Researcher: A proline, flanked by leucine and isoleucine, marks the loop between two helices of our target, a bacterial GTP-binding protein. The target reads: MQIDHHDLAHEFPEHKDRIHTLKMENKHFANLFNKYHTINNEIEQAEKNDLPISDEHAETLKKQRLELKDQLYAMLIS

The starting minibinder, 71 residues long, reads: MLSEEELIKKLREELREAVKDVDPEEKKIAILAFIVKNDSVDPSVMKAVLKEYGSLLSSEEISNFLPYKNQ

The two are predicted to dock like this:
Amino acid sequence: MQIDHHDLAHEFPEHKDRIHTLKMENKHFANLFNKYHTINNEIEQAEKNDLPISDEHAETLKKQRLELKDQLYAMLIS
Amino acid sequence: MLSEEELIKKLREELREAVKDVDPEEKKIAILAFIVKNDSVDPSVMKAVLKEYGSLLSSEEISNFLPYKNQ
Repeated sequence: MQIDHHDLAHEFPEHKDRIHTLKMENKHFANLFNKYHTINNEIEQAEKNDLPISDEHAETLKKQRLELKDQLYAMLIS
Repeated sequence: MLSEEELIKKLREELREAVKDVDPEEKKIAILAFIVKNDSVDPSVMKAVLKEYGSLLSSEEISNFLPYKNQ
């Protein structure tokens, strides 16, 4: 297994309505959300299809995904 | 001091080297990792660097990945 959805609404279900509102009203949030979505989609596709990706590339993207998630969460609870 | 054109040339060479031996299925991820590692580069410069990779990254994907200009 390990097809975990890392989409933001799945990770923070208690903030689902606020995520929607911020995407509509805040350009910075929307940009970070889109970056998060793009990175996560590529990581999940590679893992789902068992594509050989280097540890260096995976580490780089997973670190960025975590950083984006932290920034988005900080905006959700501010 | 590098001019914008010299920086574009340098980054193009670095990206080509980063992806030349990468399996076709991994090339897109390698390019995305390159963008993340160079997130201090001006988005207009990076867009120019990425232009030749339009077959691997759509313009929408490139736009989503470029750094957001703060303020």

Modeller: Every structure and binding outcome here is computed, and none is measured. Each swap is made in the binder and judged against the working design, the best one so far.

Researcher: Does the F65E mutant, altered in helix 4, hold the target as well as the starting design?

Modeller: No, it is predicted to hold less well. An aromatic ring gives way to an acid, but neither version has a reliable placement on the target, so contacts cannot explain the drop.

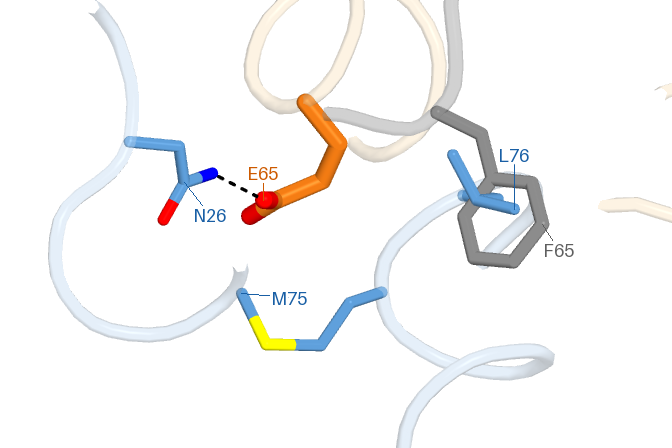
F65E near target N26, M75 and L76, with the old side chain overlaid in gray, the new one orange and target residues blue. The close-ups each come from a single predicted structure, whose polar contacts are dashed; the text follows the consensus of the predictions, so the two can differ.

Researcher: Which way does Y68T, in the binder's tail, shift affinity?

Modeller: Downward, in the prediction. Threonine is much smaller than tyrosine, but with both poses uncertain, I cannot point to a lost contact.

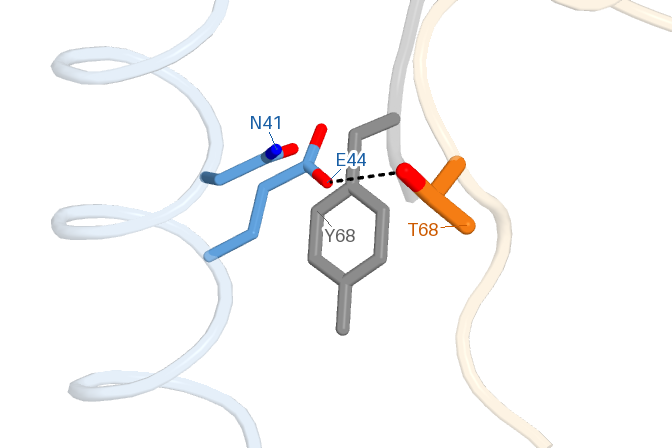
Y68T, overlaid near target N41 and E44.

Researcher: Is Y68S beneficial for engaging the target?

Modeller: No, it is modelled as detrimental. Both small hydroxyl side chains fall short of tyrosine, again with no trustworthy pose to say why. The starting sequence remains the working design.

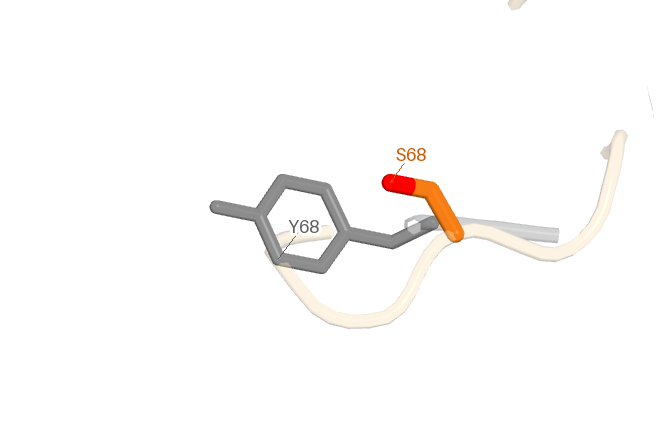
Y68S, overlaid with no target residue close enough to draw.

Researcher: With E26S in helix 2, does the binder hold on as well as before?

Modeller: Yes, and the prediction is that it holds better. A credible pose emerges, with serine brushing the target loop at L51, P52 and I53. Removing a long, charged side chain probably lets the helix approach this nonpolar patch. E26S enters the working design.

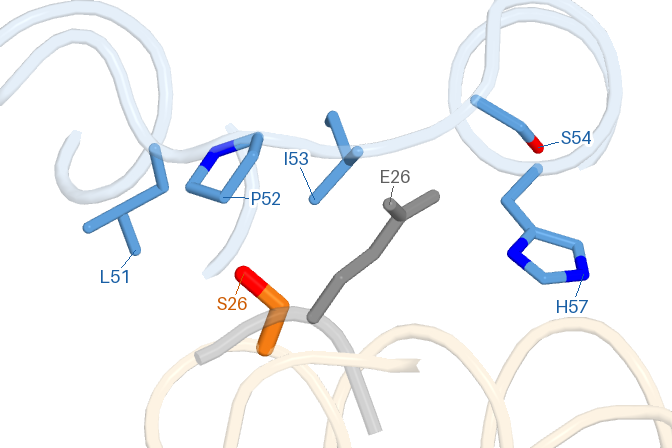
E26S beside target L51, P52, I53, S54 and H57.

Researcher: Where does F65N take affinity?

Modeller: Predicted affinity falls sharply. In the working design, the phenylalanine lies against target K35, T38 and I39; with asparagine, the pose becomes uncertain. A small polar amide presumably cannot cover the carbon-rich parts of those side chains as the ring does.

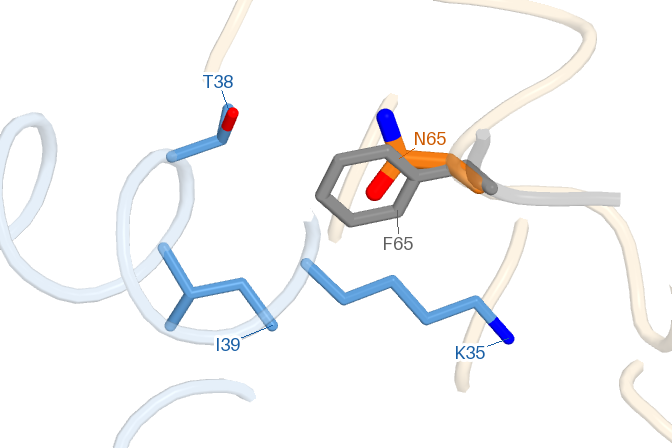
F65N, overlaid beside target K35, T38 and I39.

Researcher: Does L32R, in helix 2, help engagement?

Modeller: No, it is predicted to be very harmful. Leucine rests against target E42 and L61, while the mutant has no dependable pose. Arginine could in principle pair with that glutamate, but burying its charge likely costs more than pairing returns.

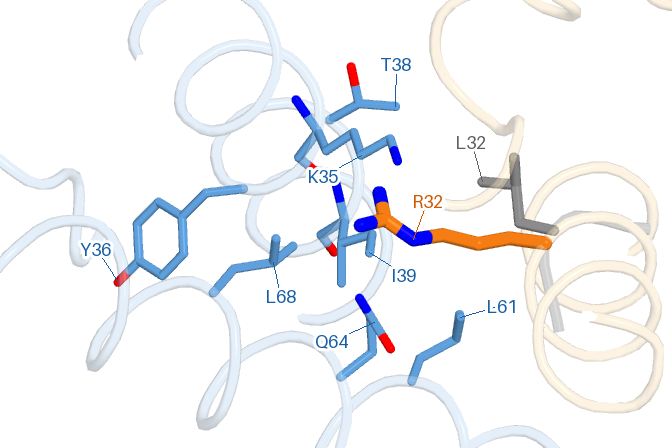
L32R, overlaid near target residues including I39, L61 and Q64.

Researcher: Does the Q71T mutant keep its hold?

Modeller: Yes, about equally well in the model. Neither side chain at the binder's last position touches the target consistently. Binder Y68 gains a contact with target K27, to no evident benefit, and the swap is not kept.

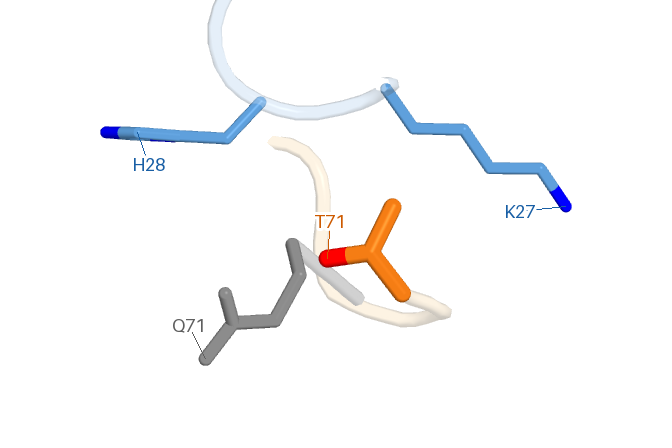
Q71T with target K27 and H28.

Researcher: In which direction does V36T, in helix 2, move affinity?

Modeller: Downward, by the prediction. Valine meets target T60 and Q64, whereas the threonine mutant cannot be placed reliably. The two side chains have nearly the same shape, which suggests that the cost lies in exchanging a methyl for a polar hydroxyl.

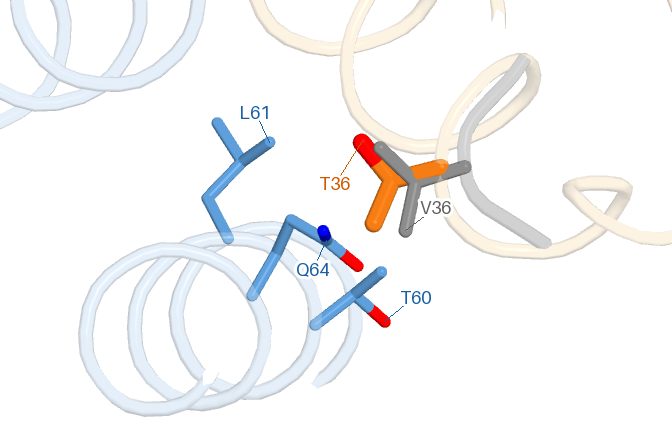
V36T beside target T60, L61 and Q64.

Researcher: Can I29K, on the same helix, be called beneficial?

Modeller: No, computed binding is far worse. Isoleucine nestles among target E42, I53 and L61, and with lysine no convincing pose remains. The nearby acid apparently cannot compensate for putting a charge against two hydrophobic residues.

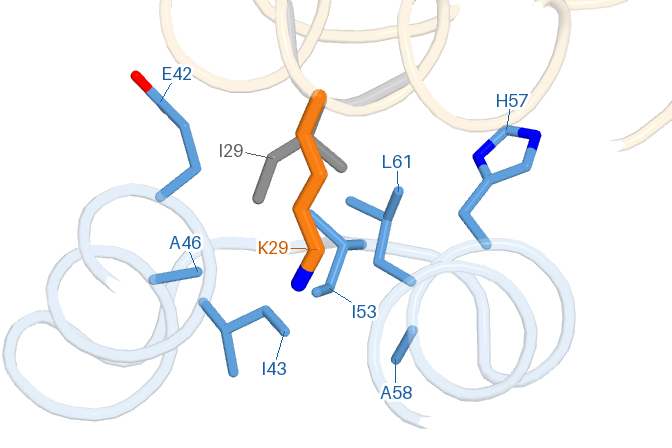
I29K, overlaid among target residues including E42, I53 and L61.

Researcher: Does I29H hold on as well as the working design?

Modeller: No, its predicted hold is much weaker. Isoleucine's contacts again give way to an uncertain pose. Since a polar ring and a flexible cation both fare badly, this spot seems to need aliphatic packing.

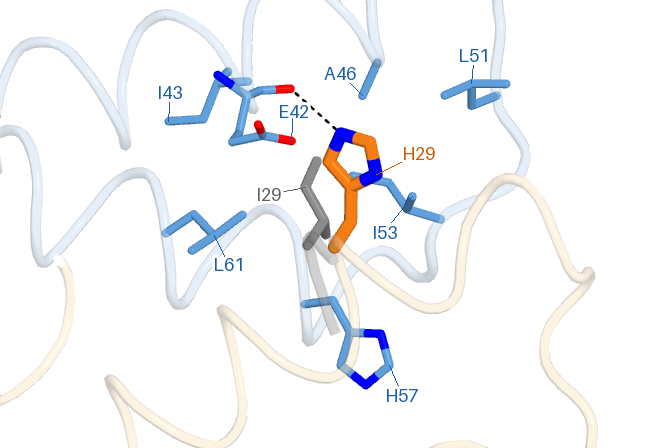
I29H among target residues including E42, A46, I53 and L61.

Researcher: How does D23W, in the loop before helix 2, shift affinity?

Modeller: In neither direction; expected affinity is about unchanged. Tryptophan leans on target P52 as aspartate does, and its extra bulk finds no further partner. Aspartate stays.

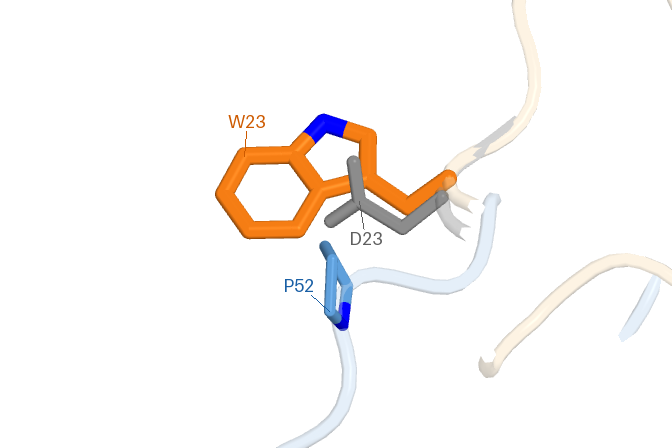
D23W beside target P52.

Researcher: Is N64S, in helix 4, good for engagement?

Modeller: It is inconsequential in the model. Asparagine touches target N34, and serine touches neighbouring K35 instead. One peripheral contact seems as good as the other, and the working design stands.

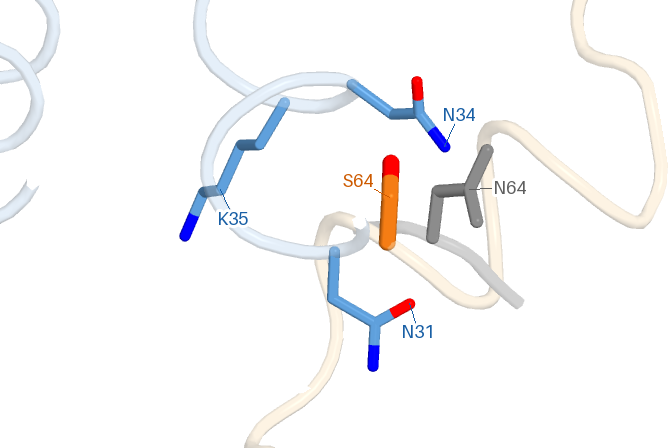
N64S near target N31, N34 and K35.

Researcher: Does the binder hold as firmly with F65R?

Modeller: No, it is predicted to hold far less well. The ring's fit against target K35, T38 and I39 is replaced by no clear pose. Arginine has ample size, so the need is probably for nonpolar surface, consistent with the glutamate and asparagine mutants.

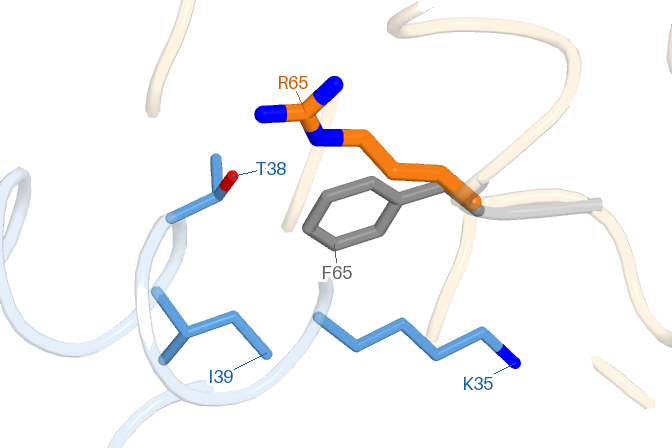
F65R, overlaid beside target K35, T38 and I39.

Researcher: Which way does S26D push affinity?

Modeller: Steeply down, in the prediction. Serine skims target L51, P52 and I53, while aspartate leaves the binder without a settled placement, as the original glutamate does. Even a short acid appears unwelcome, perhaps because it must shed water next to nonpolar side chains and backbone carbonyls.

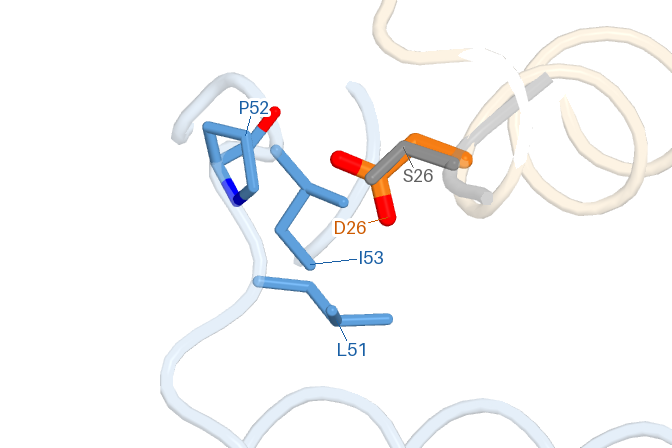
S26D, overlaid beside target L51, P52 and I53.

Researcher: Does engagement benefit from N64E?

Modeller: No, modelled binding is about the same. Asparagine's contact with target N34 becomes a light brush along N31, N34 and K35, and binder I29 loses touch with target E42. This position seems exposed enough to tolerate a charge, but the swap is not carried forward.

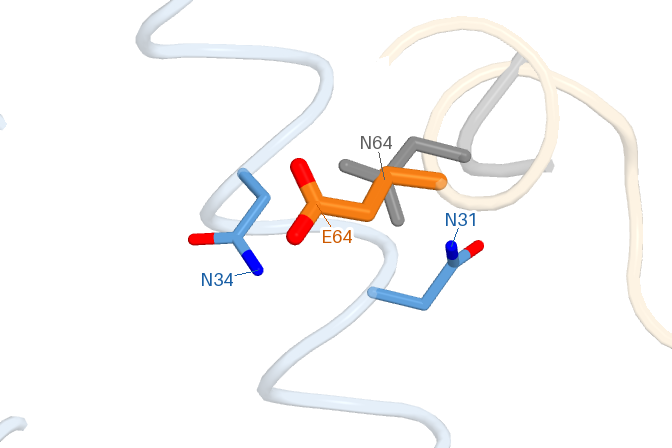
N64E near target N31 and N34.

Researcher: Does A33D, in helix 2, preserve the hold?

Modeller: No, the computed hold is much poorer. Alanine tucks against target H57, T60 and L61, and the mutant's pose is unreliable. Aspartate likely brings too much bulk and charge to a space suited to a methyl group.

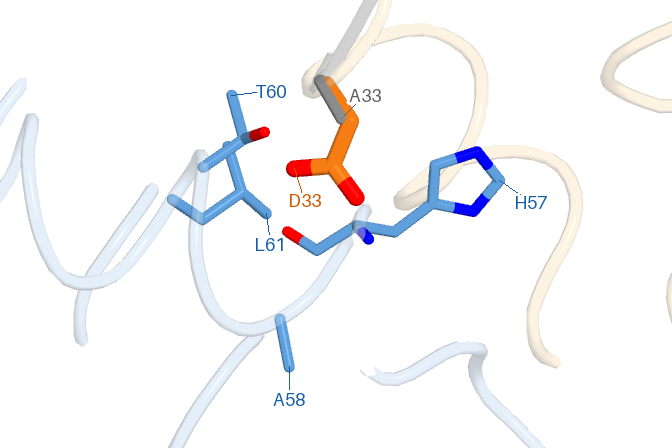
A33D, overlaid beside target H57, A58, T60 and L61.

Researcher: What direction does affinity take with E61I, in helix 4?

Modeller: Upward, with a large predicted gain. Glutamate has no lasting target contact, and isoleucine only grazes target T38. Elsewhere, binder V36 now reaches target L61, and binder N64 forms a hydrogen bond to target T38. The benefit may therefore come largely from both binder helices seating better. E61I joins E26S in the working design.

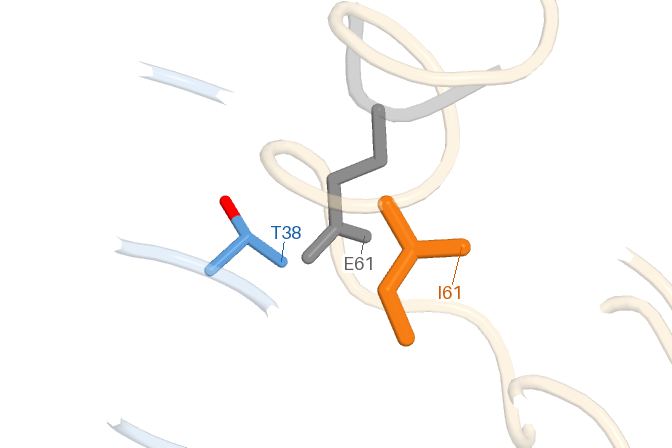
E61I beside target T38.

Researcher: Is E25K, early in helix 2, an advantage?

Modeller: No, it makes little predicted difference. Glutamate and lysine both lie against target L51, plausibly through their methylene groups, so the sign of the charge hardly seems to matter. Glutamate is retained.

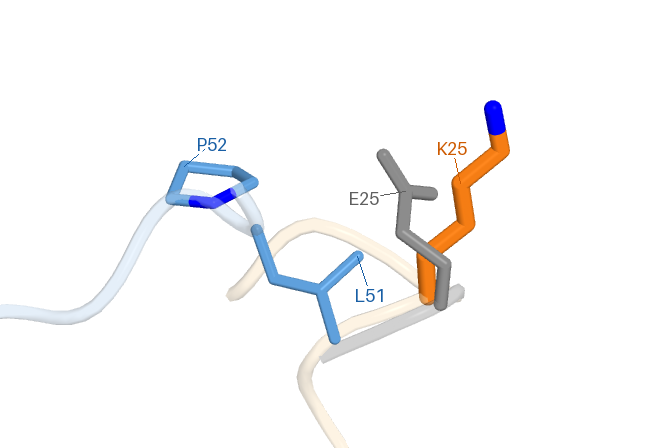
E25K beside target L51 and P52.

Researcher: Does the D23P mutant hold on as well as the working design?

Modeller: Yes, and better still in the prediction, so the swap is kept. Proline rests on target P52, just as aspartate and tryptophan do, so the contact alone does not explain the gain. Proline may stiffen the binder loop in a suitable shape.

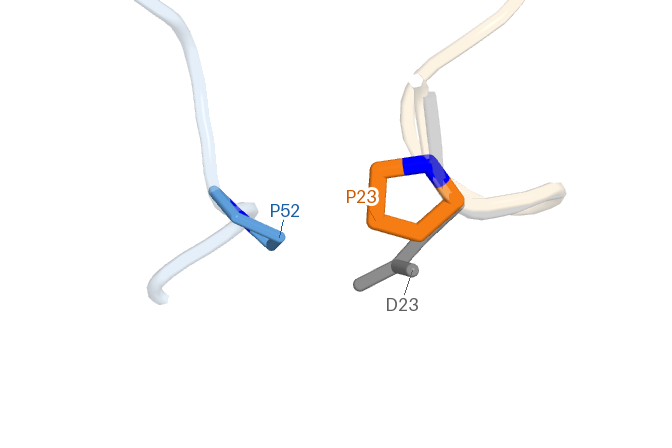
D23P beside target P52.

Researcher: Which design comes out best overall?

Modeller: The one carrying D23P+E26S+E61I, which has a confidently modelled interface and is predicted to bind far better than the start: MLSEEELIKKLREELREAVKDVPPESKKIAILAFIVKNDSVDPSVMKAVLKEYGSLLSSEIISNFLPYKNQ

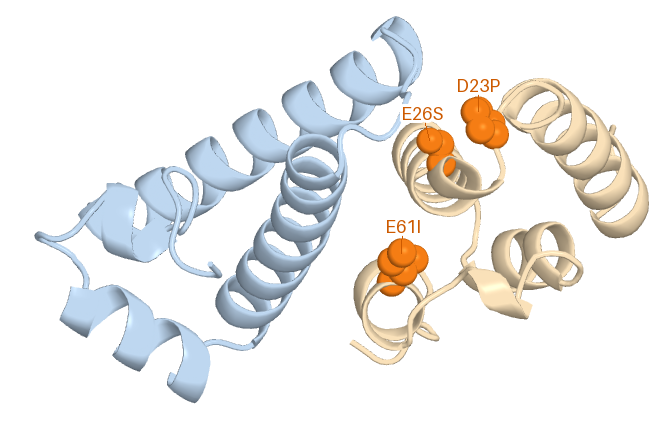
The final complex, with the target pale blue, the binder pale orange and the side chains from D23P+E26S+E61I as orange spheres.

Researcher: What does this target want from a binder?

Modeller: The predictions favor a nonpolar face on helix 2, with aliphatic I29, L32 and V36 and a small A33 gathered around target L61. On helix 4, they favor the F65 ring against target K35, T38 and I39, and isoleucine over glutamate at binder position 61. Facing the target loop, they prefer proline at 23 and a small, neutral serine at 26, which in the final model forms a hydrogen bond to the backbone of target P52.

Polar contacts border this core. Binder K28 and K37 form salt bridges with target E42 and E56, respectively, though no mutant tests their worth. Binder positions 25, 64 and 71 tolerate the swaps tried, although those at 64 precede its hydrogen bond to target T38. The predictions argue against an acid at binder position 26, and against charged or polar side chains at 29, 32, 33, 36 and 65, even when an opposite charge lies nearby.